Student: The target is alpha-L-fucosidase from Ideonella sp.

Target sequence: PWQTDTCLGDWHYNRSIFDNHRYKDATTVIHRLCDIVSKNGNLLLSVPLRGDGTIDADERKTLEDIAAWMARNGEAIHGTRPWRTFGEGPTRVGGGMFSEGSSQPLTAEDIRFTTKGGALYAIALGWPRGAVLRIHALAEGSALAPGAIENVQAVGSPDSLGFTRTSRWLEVKLPDGLAGSPAVAVKIRGAVV

Starting minibinder: MKEAKLKFSKGDLPLELKGPDPKGISEKTVKENAEIVKKVFNVTDEDPDFKKALKEYEELVSS

Computed backbone of the complex, before any changes:
């Protein structure tokens, strides 16, 4: 595994970033985390502290929003391995340090995959239109997923989700309560072998 | 030696809270920083890796 490092603001505390609201937001960090982990990387997140050791209010908000997402979705990240492909979707993400700030924003059509414990996690990097997640890699007959899909759940819920597998994709009906989440993760059993 | 750092990882998101100087960091601030790290990773004070990380941080702050 490889690691890339990022900072919420600068690598030292910089009052100007706080005063001008220039910290990275939680969505940006979560999207990068999903992209990096799907490609067998780690994301070091550095949070510079004030001289007295405190975290400023905007840094705290971002960390709390990340914590909320991780409390539900951390299963799809922690202790996972890459799948047969890292993901799919239209957005190109540049490699290396120089392209970090120049990448186009990731969208709900961008999906990243991780695996753990015989399950595949598919993480949409936004809220899919109509609350329907479409996963091309899991189409009926896909070489990446030749077996049957046995079950799909939203990560953090015991309830199964409705799904339909066609020659074009796997369609998953998402629960409306996840609208507004920075990224929506589903856990898929079956086919991933 | 001059940098106070609470660093903790539960896999693919290593997190570090770091400042320039451990001198003068209050016990309240140490507790507040520990709490946000526990929230990010959904761990408690009983997690042995978190215990180790917090002990190291406390030693830096107190030295």

Tutor: All structures and binding changes here are computed, not measured.

Student: How does Gly24Lys rate as a change to the binder?

Tutor: Beneficial, by prediction, so it becomes the running best. This loop glycine has no steady contact, while lysine only grazes the target's Gly51 and Asp52. Attraction to the aspartate might help, but the contacts explain little.

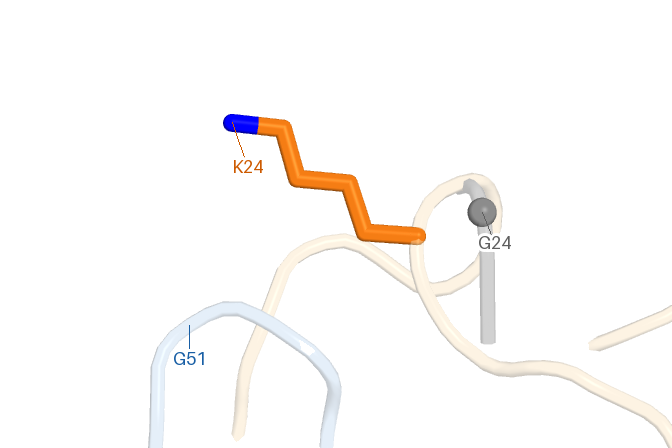
Gly24Lys near target Gly51, with the old side chain gray, the new orange and target residues blue. Here and below, any dashes link polar atoms that lie close in one sampled model; the text counts only contacts that most of the models share.

Student: Imagine adding only Leu13Phe. How would affinity compare?

Tutor: It is predicted to be higher, and the mutation stays. On the binder's second strand, leucine touches the target's Leu33 and Leu43. Phenylalanine also reaches Leu45 and Ile66, probably filling this hydrophobic patch better.

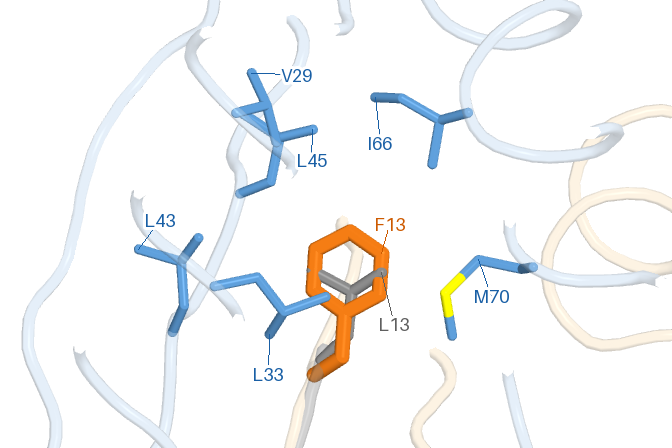
Leu13Phe among target Leu33, Leu43, Leu45 and Ile66.

Student: Does Ile36Met bring stronger binding than the running best?

Tutor: No, predicted binding matches, so it is set aside. Isoleucine on the binder's first helix rests against target Leu63 and Glu64. Flexible methionine extends to Ile55 and Arg60 too, without evident benefit.

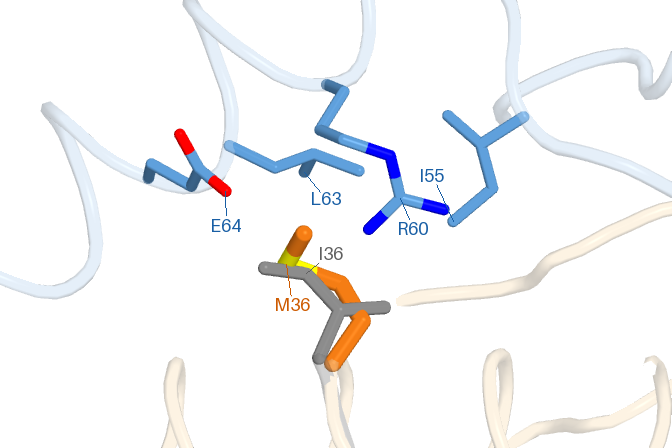
Ile36Met beside target Ile55, Arg60, Leu63 and Glu64.

Student: Does Glu3Leu/Phe13Leu outperform the running best?

Tutor: No, it is predicted to underperform and is dropped. Binder loop position 3 loses a faint touch on target His12, and position 13 gives up Leu45 and Ile66. Undoing the earlier phenylalanine gain plausibly explains this, though Glu3Leu may contribute.

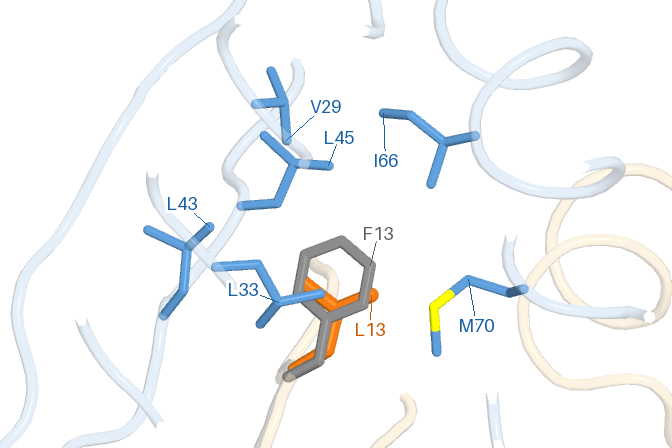
Phe13Leu among target Leu33, Leu43, Leu45 and Ile66.

Student: Does Asp12Tyr/Gly19Met give better affinity?

Tutor: No, modelled affinity is poorer, so neither stays. In the binder's loop, Tyr12 trades a hydrogen bond to target Gly79 for bonds to Thr80 and Arg81. Strand residue Met19 presses on target Leu49, Gly51 and Gly53, where glycine hardly made contact, while binder Pro20 loses Gly51 and Gly53. Crowding is possible, but either mutation could be responsible.

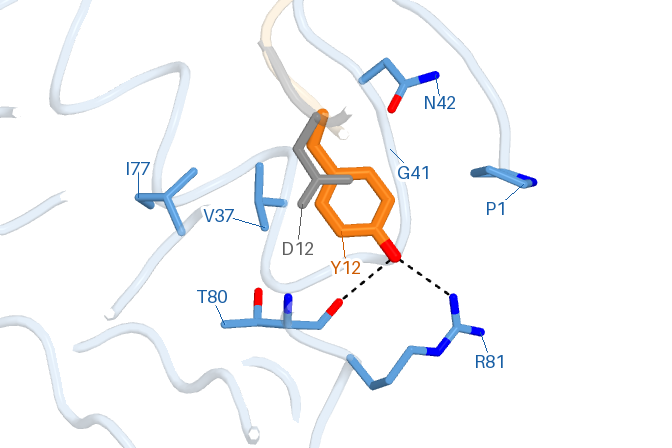
Asp12Tyr near target Val37, Asn42, Thr80 and Arg81.

Student: How would you rate Glu3Leu/Leu15Thr?

Tutor: Very harmful, by prediction, and it is discarded. Position 3 again loses target His12. On the binder's strand, Leu15 lies against target Leu45, whereas the smaller, polar threonine only brushes Leu44 and Leu45. The other Glu3Leu mutant suffers less, so I suspect lost hydrophobic packing at 15.

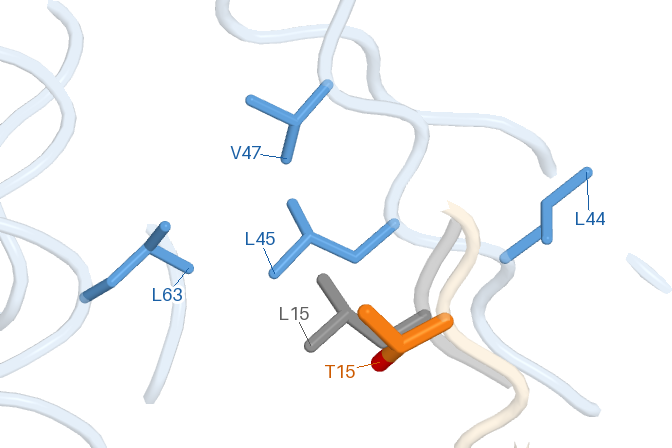
Leu15Thr beside target Leu44, Leu45, Val47 and Leu63.

Student: Suppose a mutant differs by Pro14Ile/Ile36Met. How does its affinity compare?

Tutor: It is predicted to be higher, and both mutations join the running best. Ile14 keeps proline's contact with target Leu44 and backbone bond to Leu45, and adds a backbone bond to Leu43. Unlike proline, it has an amide hydrogen to donate for strand pairing. Met36 again reaches target Ile55 and Arg60. Since Ile36Met alone is neutral, the gain probably comes from Pro14Ile or the combination.

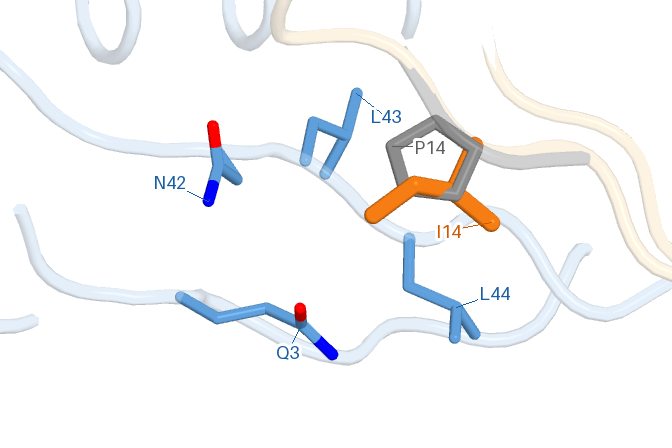
Pro14Ile alongside target Asn42, Leu43 and Leu44.

Student: Does Lys18His strengthen binding?

Tutor: No, computed binding is level, so lysine stays. Histidine exchanges a hydrogen bond to target Trp11 for one to Ser46, and leans on Val47 and Pro48. The strand's backbone bonds to target Val47 and Leu49 persist and may matter more.

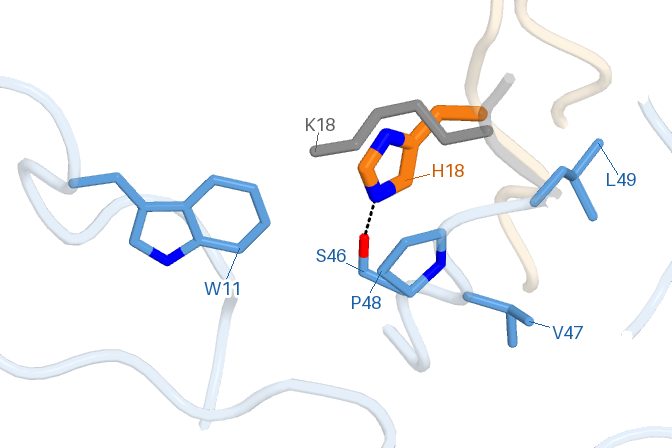
Lys18His near target Trp11, Ser46, Val47, Pro48 and Leu49.

Student: Does the Lys24Arg mutant outperform the running best?

Tutor: No, they are predicted to perform alike, and lysine remains. Both positive side chains merely skim target Gly51 and Asp52, so they seem interchangeable.

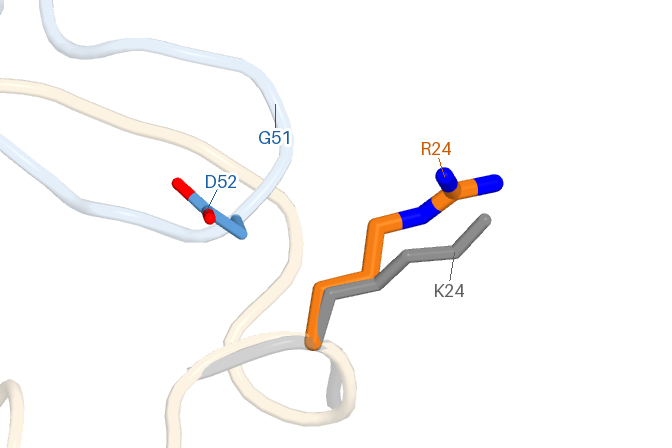
Lys24Arg near target Gly51 and Asp52.

Student: Does Leu15Met improve affinity?

Tutor: No, expected affinity is about equal, so leucine is retained. Methionine still touches target Leu45 and swaps Leu63 for Val47. Unlike threonine, it offers a long nonpolar side chain, which may be what this spot needs.

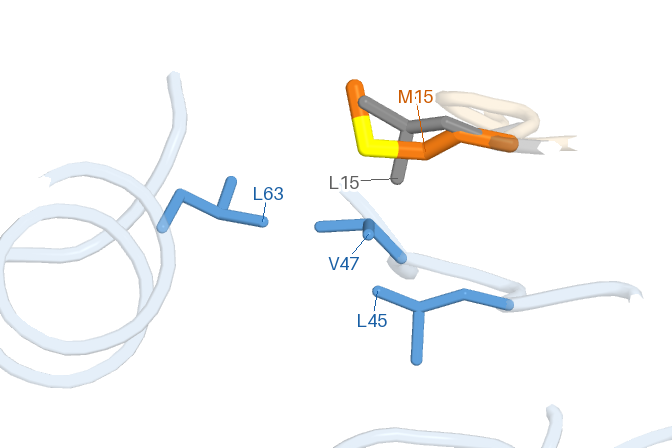
Leu15Met beside target Leu45, Val47 and Leu63.

Student: How does Lys10His/Gly19Tyr rate?

Tutor: Harmful, the prediction says, so neither is kept. His10, on the binder's first strand, preserves lysine's packing and backbone bond with target His78. Tyr19 settles against target Leu49 and Gly53, where glycine only grazed Leu49. Both mutants with bulk at 19 fare worse, suggesting glycine suits it, though neither isolates that change.

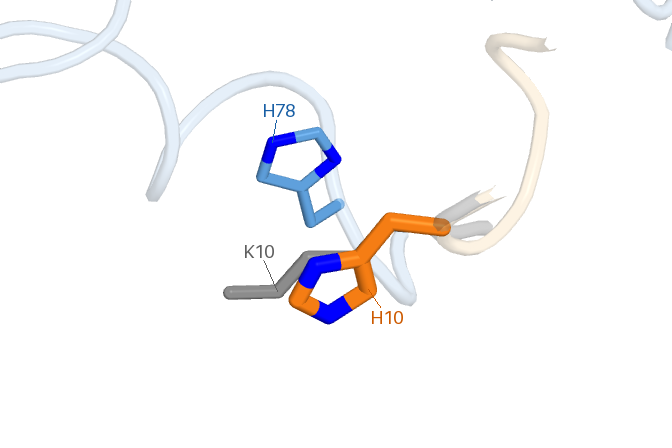
Lys10His beside target His78.

Student: Imagine changing only Asp12Gly. What happens to affinity?

Tutor: It is predicted to be comparable, and aspartate stays. Glycine loses packing against target Val37 and Asn42, but keeps the backbone bond to Leu43 and adds one to Asn42. The side chain appears dispensable.

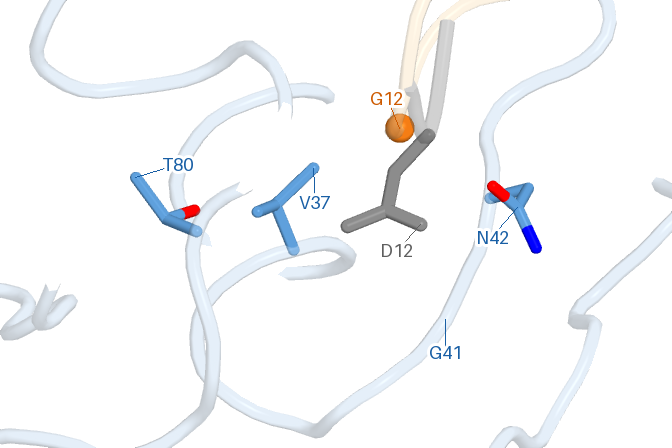
Asp12Gly near target Val37, Gly41, Asn42 and Thr80.

Student: Does Lys18Glu bring stronger binding?

Tutor: No, modelled binding matches the running best, which stands. Glutamate bonds to target Ser46 instead of Trp11, while binder Glu16 loses its own Ser46 bond. Backbone pairing with target Val47 and Leu49 survives, perhaps explaining why even charge reversal is tolerated.

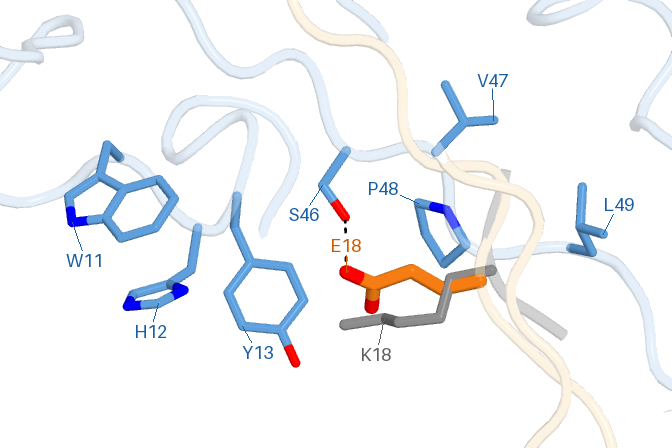
Lys18Glu near target Trp11, Ser46, Val47 and Leu49.

Student: Does Pro20Arg/Lys39Arg outperform the running best?

Tutor: No, they perform alike in the prediction, so the pair is left out. Loop position 20 loses target Arg50 and Gly51. Helix position 39 loses its salt bridge to target Glu64 and contact with Ala67, and sits near the like-charged Arg60. The contacts don't explain why this costs so little.

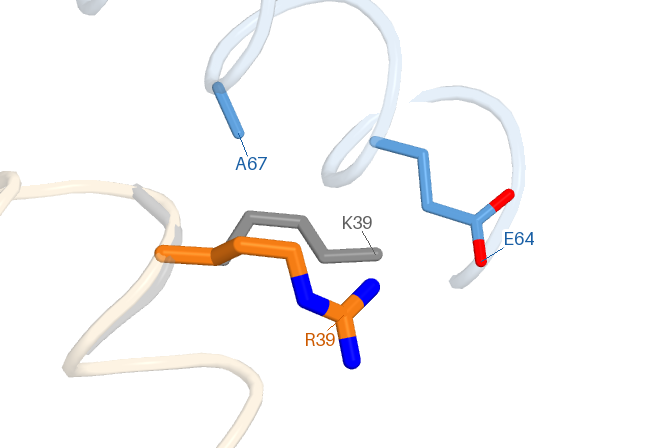
Lys39Arg near target Glu64 and Ala67.

Student: Does Phe13Val/Asp21Ile give better affinity?

Tutor: No, predicted affinity is about equal, and neither is adopted. Val13 keeps target Leu33, loses Leu43 and Leu45, and gains His78. Loop position 21 loses a faint contact with target Gly51. Valine's preference for strands or the second mutation might compensate, so size alone cannot explain position 13.

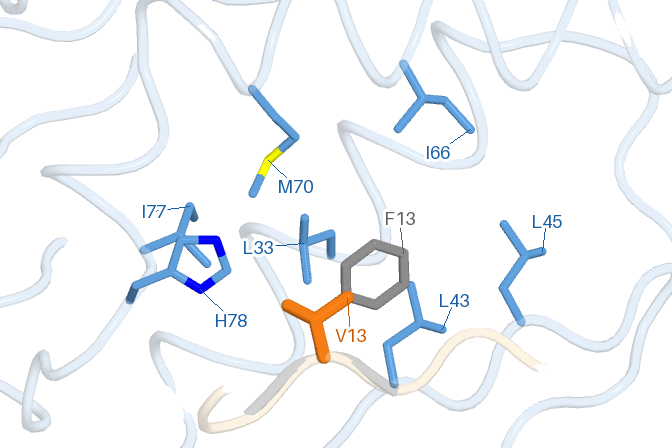
Phe13Val among target Leu33, Leu43, Leu45 and His78.

Student: Which design is best overall?

Tutor: The one carrying Leu13Phe/Pro14Ile/Gly24Lys/Ile36Met. It is predicted to bind far better than the start, with a confidently modelled interface.

Final sequence: MKEAKLKFSKGDFILELKGPDPKKISEKTVKENAEMVKKVFNVTDEDPDFKKALKEYEELVSS

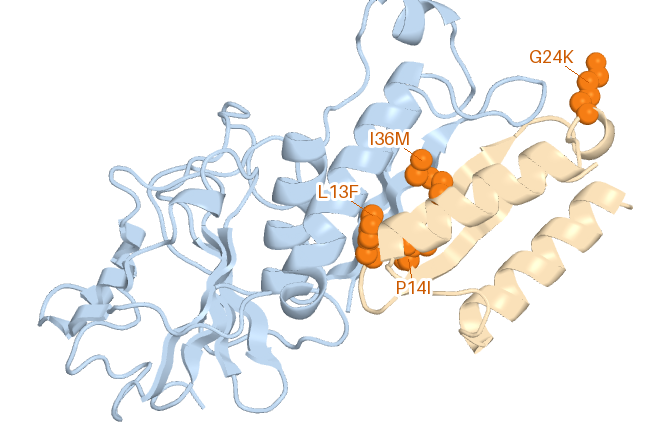
The final complex, with the target pale blue, the binder pale orange and side chains that differ from the start as orange spheres.

Student: What does this target want from a binder?

Tutor: The predictions favor backbone pairing with its Leu43 to Leu49 stretch through binder positions 12, 14, 16 and 18, with isoleucine rather than proline at 14. Side chains at 12 and 18 can vary.

Between these, they favor hydrophobic residues. Phenylalanine beats leucine at 13, against target Leu33, Leu43 and Leu45, though valine may serve. Leucine or methionine suits 15, and binder Leu17, never varied, covers target Val47 and Leu49. On the helix, isoleucine or methionine at 36 meets target Leu63, and in the loop, lysine or arginine is preferred to glycine at 24.

They argue against a small polar residue at 15 and, more tentatively, bulk at 19, although both warnings come from paired mutations.